Engineer: This site poses a mixed problem. Greasy side chains on a strand and its flanking helices invite a hydrophobic binder, but arginines and acids sit among them, so every buried group also has to suit a charged neighbour. The target is a DUF4325 domain-containing protein from Pseudomonadota, and the binder is a nanobody.
Target sequence: MHIFIKDLVGANALTMTDGQKVFDAIHPNLKRDEAVILDFEGVNIFATPFFNAAVGRLLSDLSSDVLRDRLIFRNLSPLGSSVLRRVIENAKEYYGSTAAGRKIVDDAIADPHSHR
Starting nanobody: QVQLQESGGGLVQAGGSLRLSCAASGSSLDSYEVGWYRQAPGKEREFVAGINIILNKEYADSVKGRFTISRDNAKNTVYLQMNSLKPEDTAVYYCAVSKEFGILFTRPDEDDYDYWGQGTQVTVSS

Co-folded model of the target and the binder:
């Protein structure tokens, strides 16, 4: 499955409502272990509510293998990757009490030289 | 189109350290997941370490605790700091980049990388 984000939400990926559209489009496929490519070609502006809704909530119930191999990002600008990184870091802290969230946190912490 | 140049290889005694660099030209590494691979004589190329654009890192079990991957997007360069080197680390080291990334480093199949460097030799003597 190849999703062009611009087609769903336009050039500005800002709102929780737009993030929910993306979540609803991809979550069933990911639960079935089907690959999804999120393509950000033509998306210029990003905000945390968008990625919190679209991606942050996936960390609560998807396995590390799905998050590694099934959810793939393309054409995300440096601005977009900065926002996504912040969302992922916050989501790890928030969902660290779930089994799936703990595994993601544990994988990220397993590198003894990445404490910065 | 991206061109990759590895550097920093050489001869080092066991227990020593080297820092490998993978410098890119032609395009920015900002949007690339980067992996380091190595190939010893008579062996298949194997994964060493990888880093994606949201700074998730992965290491082969054989190098965990000894090697550290990092990226400096301002210098358009990825580094592999190799400490406590062993003779079995002797190999040609390659960097490779992929336009795709996941929440965790994907460890793409070799054929799925978009660009490969030419390699730098690391030789660890006992």
């Amino acid at each position: 499955m190849h999703i062009f984000i611009k087609d769903l939400v336009g050039a500005n990926a800002l709102t929780m409502t737009d993030g929910q559209k993306v979540f609803d489009a991809i979550h069933p496929n990911l639960k079935r272990d089907e690959a999804v490519i999120l393509d950000f070609e033509g998306v210029n502006i990003f905000a945390t509510p968008f990625f919190n809704a679209a991606v942050g909530r996936l960390l609560s119930d998807l396995s590390s293998d799905v998050l590694r191999d099934r959810l793939i990002f393309r054409n995300l600008s440096p601005l977009g990757s900065s926002v996504l990184r912040r969302v992922i870091e916050n989501a790890k802290e928030y969902y660290g009490s779930t089994a799936a969230g703990r595994k993601i946190v544990d994988d990220a912490i397993a590198d003894p030289h990445s404490h910065r | 189109q991206v061109q990759l140049q590895e550097s920093g290889g050489g001869l080092v005694q066991a227990g020593g350290s080297l820092r490998l660099s993978c410098a890119a030209s032609g395009s920015s590494l900002d949007s690339y997941e980067v992996g380091w691979y190595r190939q010893a004589p008579g062996k298949e190329r194997e994964f060493v370490a990888g880093i994606n654009i949201i700074l998730n890192k992965e290491y082969a079990d054989s190098v965990k605790g000894r090697f550290t991957i990092s990226r400096d997007n301002a210098k358009n360069t990825v580094y592999l700091q190799m400490n406590s080197l062993k003779p079995e680390d002797t190999a040609v080291y390659y960097c490779a980049v992929s336009k795709e990334f996941g929440i965790l480093f994907t460890r793409p199949d070799e054929d799925d990388y978009d660009y490969w460097g030419q390699g730098t030799q690391v030789t660890v003597s006992s």
Which residues make up the site, and how does the nanobody meet them?

Analyst: The target offers Phe73 and Ile72 on the strand, Leu84 and Leu76 beside them, and Arg68, Arg74 and Arg85 around them. The binder's CDR3 does most of the work: Phe101 pairs with Phe73 backbone to backbone and packs against Leu76 and Leu84, while Glu100 forms a salt bridge with Arg74. In CDR2, Ile54 covers Leu84 and Arg85. Binder numbers simply count along the chain. Structures and binding effects alike are computed, and however plausible, they remain unmeasured.

Engineer: Start with Lys99Arg in CDR3, near Phe73. In terms of binding, is this mutant an improvement or a regression?

Analyst: Neither; it is predicted to perform on par, so Lys99 stays. Lys99 only grazes Phe73, and Arg99 makes similarly light contact with Phe73, Arg74 and Asn75. The positive charge is kept, which probably explains the small effect.

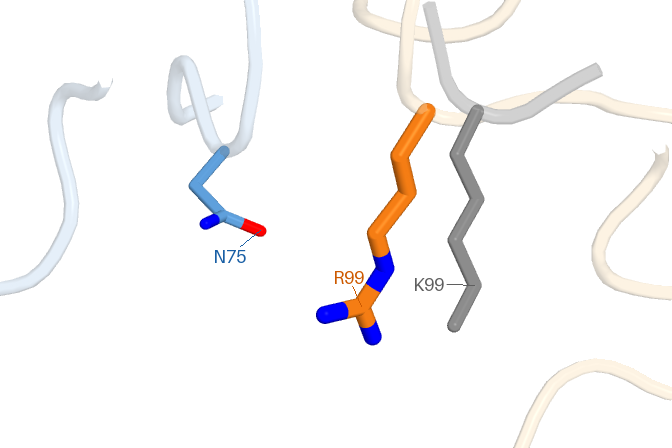
Lys99Arg near target Asn75, with the old side chain gray, the new one orange and the target's residues blue. Throughout, dashed lines are the polar contacts of just the one model drawn; some don't hold up in repeat predictions, and the text doesn't count them.

Engineer: What happens to binding if we go with Ile54Asn, in CDR2 against Leu84 and Arg85?

Analyst: It gets much weaker, by prediction, and Ile54 is retained. The model no longer settles on a way for the nanobody to dock. Asn is smaller and polar, so it likely pays to leave water without replacing the greasy contact with Leu84.

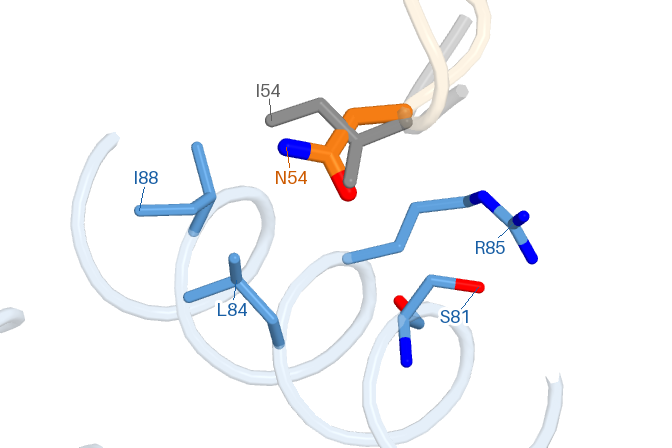
Ile54Asn laid onto the earlier design's pose, with target Ser81, Leu84, Arg85 and Ile88.

Engineer: Next door, Leu55 packs against Arg85. What is the net effect of Leu55His?

Analyst: No net effect is predicted, and Leu55 stays. His55 still packs against Arg85 and adds a hydrogen bond to it. That gain may be offset by the loss of a greasier side chain.

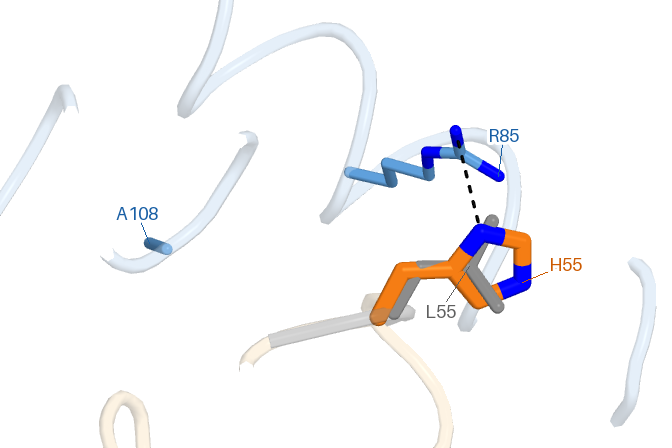
Leu55His beside target Arg85 and Ala108.

Engineer: Should Glu58His, at the CDR2 position lightly touching Arg68, be considered a gain-of-binding substitution?

Analyst: No, it is predicted to lose binding heavily, and Glu58 stays. The docked arrangement is no longer predicted with any confidence. Removing an acid near a target arginine is a plausible cause, though so light a contact hardly accounts for the size of the loss.

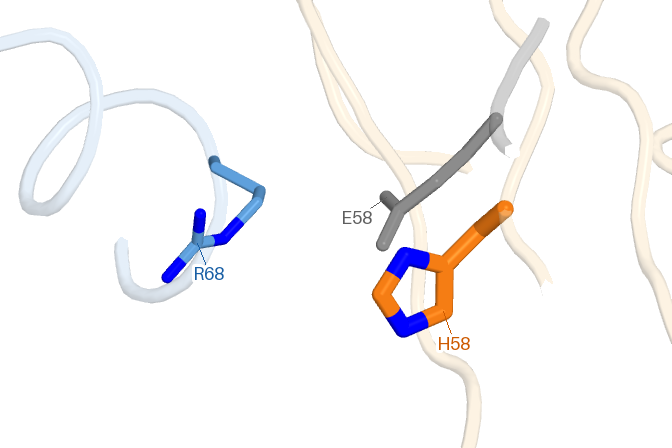
Glu58His near target Arg68.

Engineer: Back to position 54, with a longer amide. Is the Ile54Gln mutant an improvement or a regression over the best design so far?

Analyst: A large regression, according to the predictions; Ile54 remains. As with Asn, no dependable docked arrangement emerges. Gln is closer to Ile in size, so polarity looks like the shared problem beside Leu84.

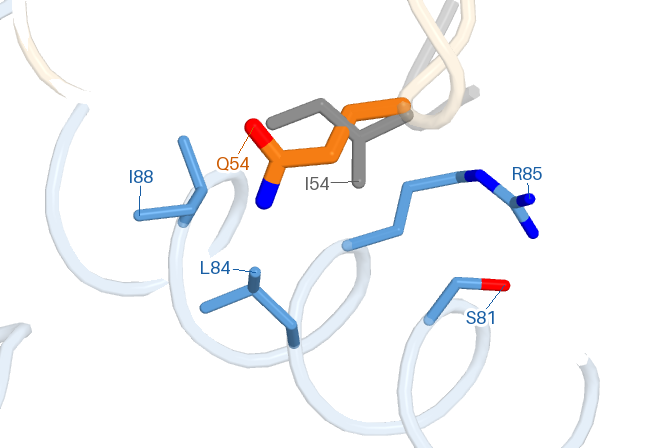
Ile54Gln laid onto the earlier design's pose, with target Ser81, Leu84, Arg85 and Ile88.

Engineer: What happens to binding with Glu100Leu, where Glu100 touches Ile72 and bridges to Arg74?

Analyst: It is expected to weaken, so Glu100 is kept. Leu100 still packs against Arg74 but loses the salt bridge and the contact with Ile72. An uncharged side chain cannot answer the arginine's charge, which probably costs more than the added grease returns.

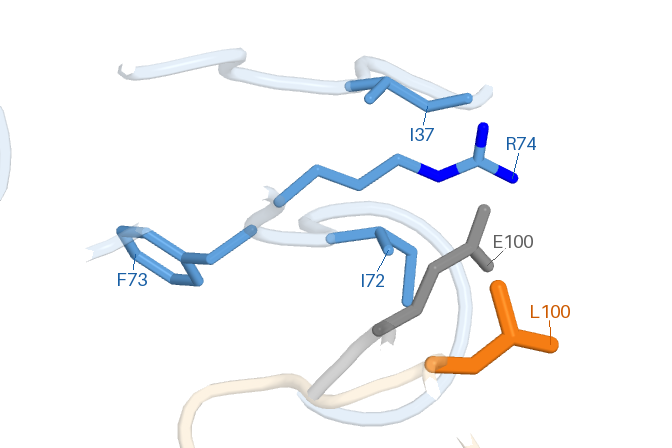
Glu100Leu near target Ile37, Ile72, Phe73 and Arg74.

Engineer: Now a pair: Asp30Val in CDR1, against Pro78, and Ile53Tyr in CDR2, against Ser81. What is the net effect?

Analyst: A large net loss in predicted binding; neither substitution is carried forward. The model finds no reliable placement for the double mutant. Tyr53 is much bulkier than Ile and may crowd the surface, but the pair cannot show which change does the harm.

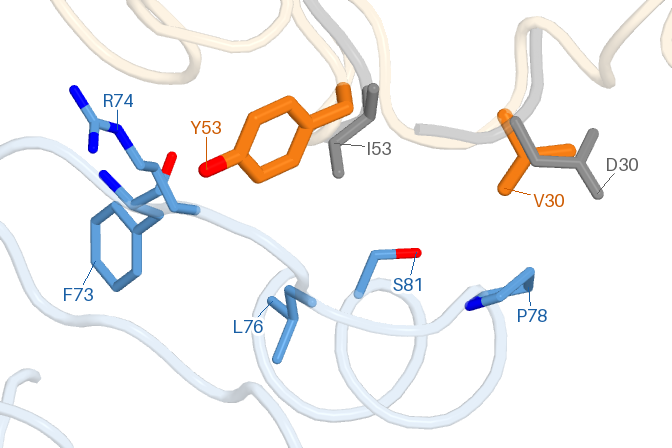
Asp30Val and Ile53Tyr laid onto the earlier design's pose, with target Phe73, Arg74, Leu76, Pro78 and Ser81.

Engineer: Another pair: Ser31Tyr in CDR1, where Ser31 just reaches Leu76, and Leu104Ile in CDR3, against Ser64 and Arg68. Does this count as a gain of binding?

Analyst: Yes, a gain is predicted, and both substitutions enter the best design so far. Tyr31 now packs along Asn75, Leu76, Ser77 and Pro78, while Ile104 keeps its predecessor's neighbours. Ile54 also reaches Ser81. The larger aromatic surface at 31 is a likely contributor, but the two changes are not separated.

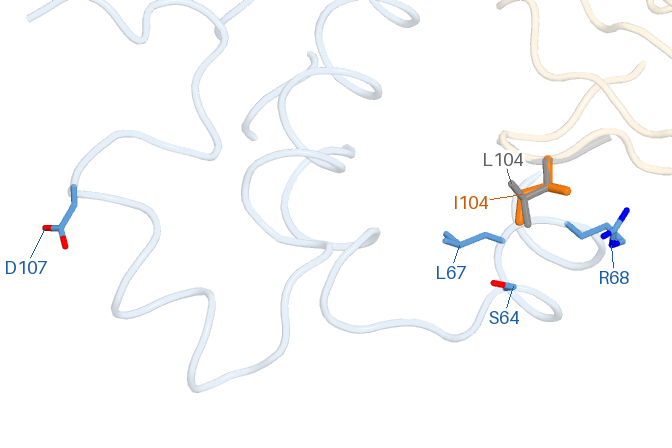
Leu104Ile near target Ser64, Leu67, Arg68 and Asp107.

Engineer: Does an aromatic ring suit position 104 too? Is Ile104Phe an improvement or a regression?

Analyst: A regression, by prediction, so Ile104 stays. Phe104 leaves Ser64 for Leu67 and Lys92, still touching Arg68. Meanwhile Arg68 loses its salt bridge with Glu58 and its hydrogen bond from the backbone of Phe105. The ring is probably too large to fit without shifting its neighbours.

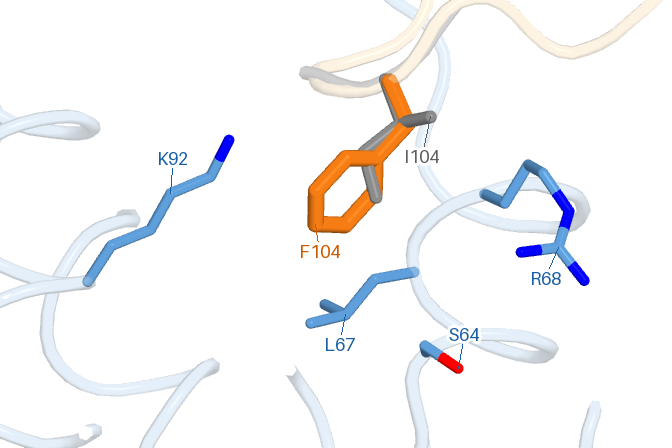
Ile104Phe with the old binder laid onto the new pose, near target Ser64, Leu67, Arg68 and Lys92.

Engineer: Gly102 in CDR3 has only slight contacts, with Leu67, Arg68, Leu71 and Phe73. What happens with Gly102Ser?

Analyst: Predicted binding gets weaker, and Gly102 stays. Ser102 does gain hydrogen bonds to the backbone of Leu67 and Arg68. However, the Glu58 salt bridge and the Phe105 backbone bond to Arg68 disappear, and Tyr31 lets go of Asn75. The new bonds seem not to repay those losses.

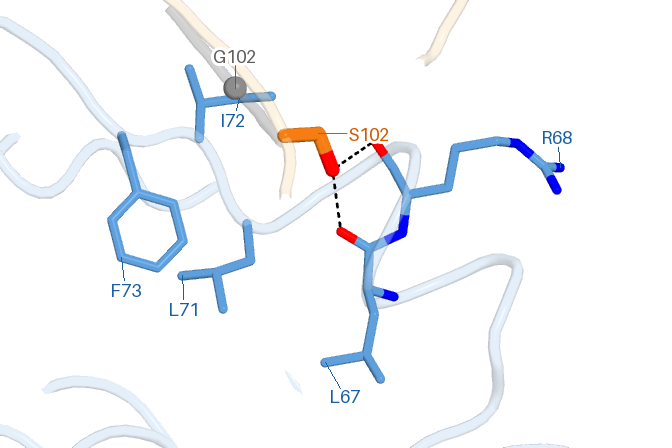
Gly102Ser near target Leu67, Arg68, Leu71, Ile72 and Phe73.

Engineer: What is the net effect of Ile53Val, trimming the side chain that packs against Ser81?

Analyst: A net gain in predicted binding; Val53 joins the best design so far. The contacts don't explain it: Val53 only skims Ser81, and Phe101 loses its packing against Leu84.

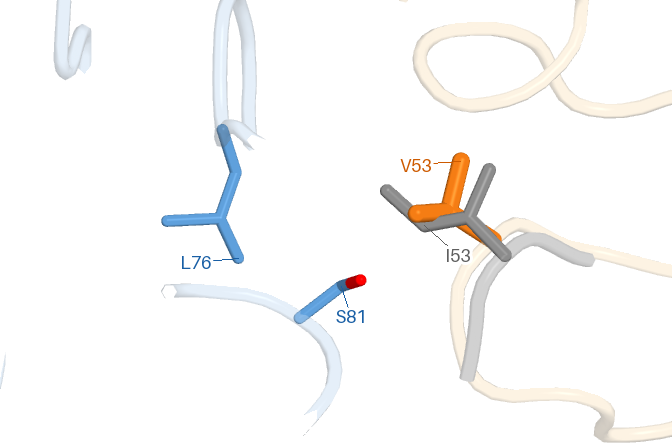
Ile53Val near target Leu76 and Ser81.

Engineer: Phe105's backbone bonds to Arg68. Should Phe105Tyr, which adds one hydroxyl, be considered a gain-of-binding substitution?

Analyst: No, a large loss is predicted, and Phe105 stays. Tyr105 scarcely meets Arg68 and lacks that backbone bond. The Glu58 salt bridge and the backbone pairing of Ile103 with Leu67 go too, although Val53 and Phe101 pick up packing. The added polar group may disturb the loop, but the contacts don't show how.

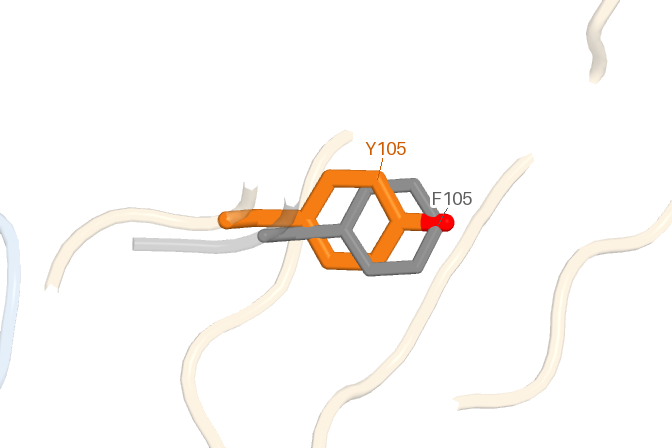
Phe105Tyr with the old binder laid onto the new pose; no target residue is close enough to be drawn.

Engineer: Ile54 now packs against Ser81, Leu84 and Arg85. Is Ile54Lys an improvement or a regression?

Analyst: A large regression in the predictions; Ile54 stays. Once more, no trustworthy docking is found. Lys is polar like Asn and Gln, and its positive charge would also sit near Arg85, so both features probably count against it.

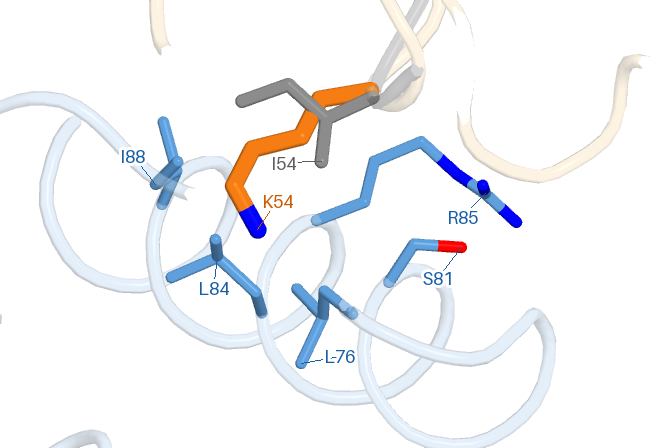
Ile54Lys laid onto the earlier design's pose, with target Leu76, Ser81, Leu84, Arg85 and Ile88.

Engineer: What happens with four at once: Val53Pro in CDR2, near Ser81, plus Lys99Arg, Gly102Ser and Thr106Arg in CDR3, around Arg74, Leu71 and Arg68?

Analyst: Binding is predicted to improve, and all four are carried forward. Pro53 still only brushes Ser81. Arg99 pairs with Asn75 through the backbone and stacks against Arg74 despite the like charge. Ser102 bonds to the backbone of Arg68 and Leu71, and Arg106 packs against Arg68. Asn56 also gains a bond to the backbone of Ala108. These outlast the loss of the Glu58 salt bridge and two backbone bonds, but credit belongs to the set.

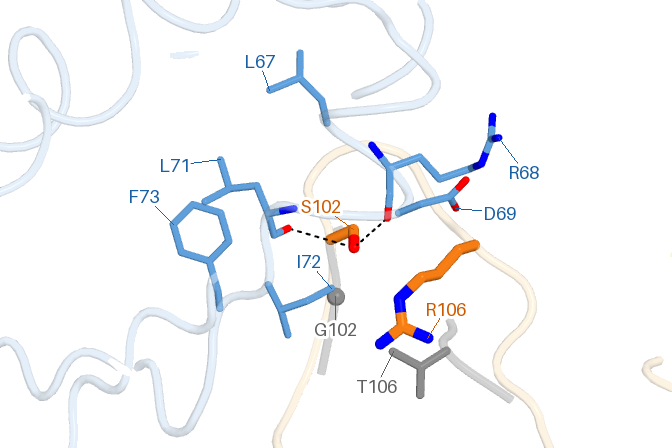
Gly102Ser and Thr106Arg near target Leu67, Arg68, Asp69, Leu71, Ile72 and Phe73.

Engineer: What is the net effect of Phe101Met, at the residue packed against Phe73, Leu76 and Leu84?

Analyst: A large net loss in predicted binding; Phe101 stays. Met101 keeps the backbone pairing and packing with Phe73 but misses Leu76 and Leu84. Without the aromatic ring, it probably fills the greasy pocket less well.

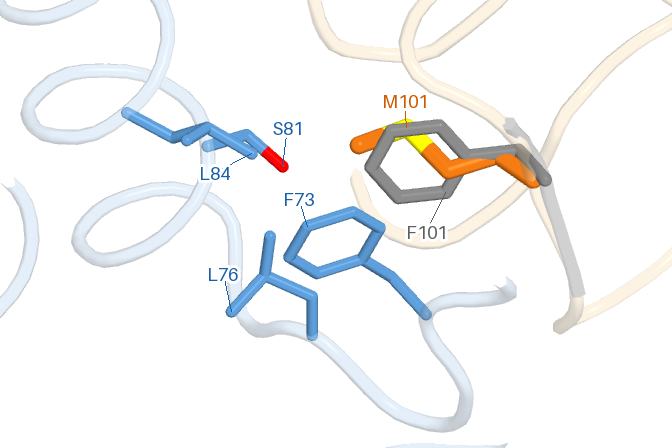
Phe101Met near target Phe73, Leu76, Ser81 and Leu84.

Engineer: Phe105 now only brushes Arg68. Would Phe105Asp, an acid near that arginine, be a gain-of-binding substitution?

Analyst: No, it is predicted to lose binding, and Phe105 remains. Asp105 touches Arg68 just as lightly, with no salt bridge. Elsewhere, Asn56 loses its bond to the Asp107 backbone and Ile104 its packing there. Placing a negative charge in Asp107's neighbourhood may be unhelpful, but that is tentative.

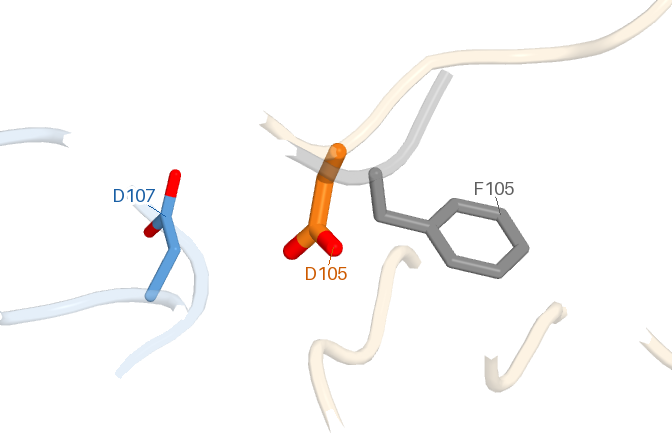
Phe105Asp near target Asp107.

Engineer: Arg107 in CDR3 has no steady target contact. Is Arg107Val an improvement or a regression?

Analyst: An improvement, by prediction, and Val107 is carried forward. It has no steady contact either, so the interface offers no explanation.

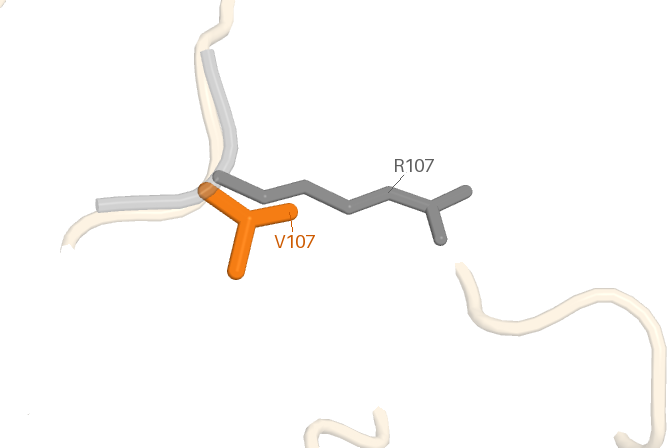
Arg107Val; no target residue is close enough to be drawn.

Engineer: Four more together: Leu55Met against Arg85, Ser102Lys by Arg68 and Leu71, Ile103Leu against Phe73, Ile88 and Ala108, and Ile104Ala against Ser64, Arg68, Asp107 and Ala108. What happens to binding?

Analyst: It is predicted to weaken, and none is kept. Met55 still packs against Arg85, and Lys102 turns to Asp69 and Ile72. But Leu103 keeps only Phe73 and Ala104 only Arg68, while Asn56 loses its bonds to the backbone of Asp107 and Ala108. Lost greasy contact is a likely factor, though no single substitution can be blamed.

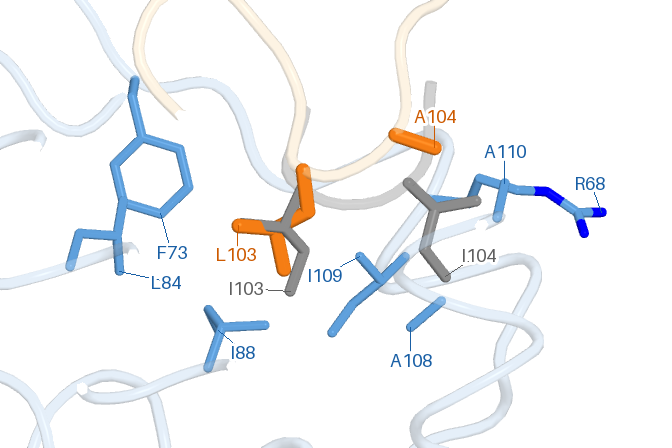
Ile103Leu and Ile104Ala near target Arg68, Phe73, Leu84, Ile88, Ala108, Ile109 and Ala110.

Engineer: Which sequence stands as the overall best?

Analyst: The mutant that added Arg107Val, predicted to bind far better than the start. It carries Ser31Tyr, Ile53Pro, Lys99Arg, Gly102Ser, Leu104Ile, Thr106Arg and Arg107Val.
Best design: QVQLQESGGGLVQAGGSLRLSCAASGSSLDYYEVGWYRQAPGKEREFVAGINPILNKEYADSVKGRFTISRDNAKNTVYLQMNSLKPEDTAVYYCAVSREFSIIFRVPDEDDYDYWGQGTQVTVSS

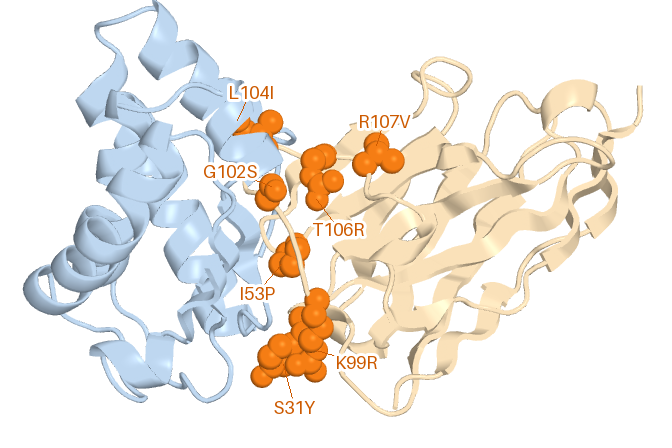
The whole complex, target pale blue and binder pale orange, with side chains that differ from the start as orange spheres.

Engineer: So what does this target want from a binder?

Analyst: The predictions favor a greasy core with charges matched around it. Position 101 wants Phe against Phe73, Leu76 and Leu84; Met falls well short. Position 54 wants Ile over Leu84 and Arg85; Asn, Gln and Lys all fail badly, so keep polar groups out. Position 100 wants an acid for Arg74.

At 104, Ile suits Ser64 and Arg68, and Phe is too much; Ala looks poor, but only within a group. Tyr31 appears useful along Leu76 to Pro78, though it arrived with Leu104Ile. Asn56 holds the backbone of Asp107 and Ala108, and Lys57 forms a salt bridge with Asp111; neither was varied.

Other positions call for caution. Keep Phe105, since Tyr and Asp both lose, and Glu58, since His does. Position 53 accepts Val, and Pro within a group, while Tyr failed alongside Asp30Val. Ser102 loses alone yet sits in a winning set with Arg99 and Arg106, so its value seems to depend on its surroundings. Position 55 tolerates His, and Val107 helps for reasons the contacts don't reveal.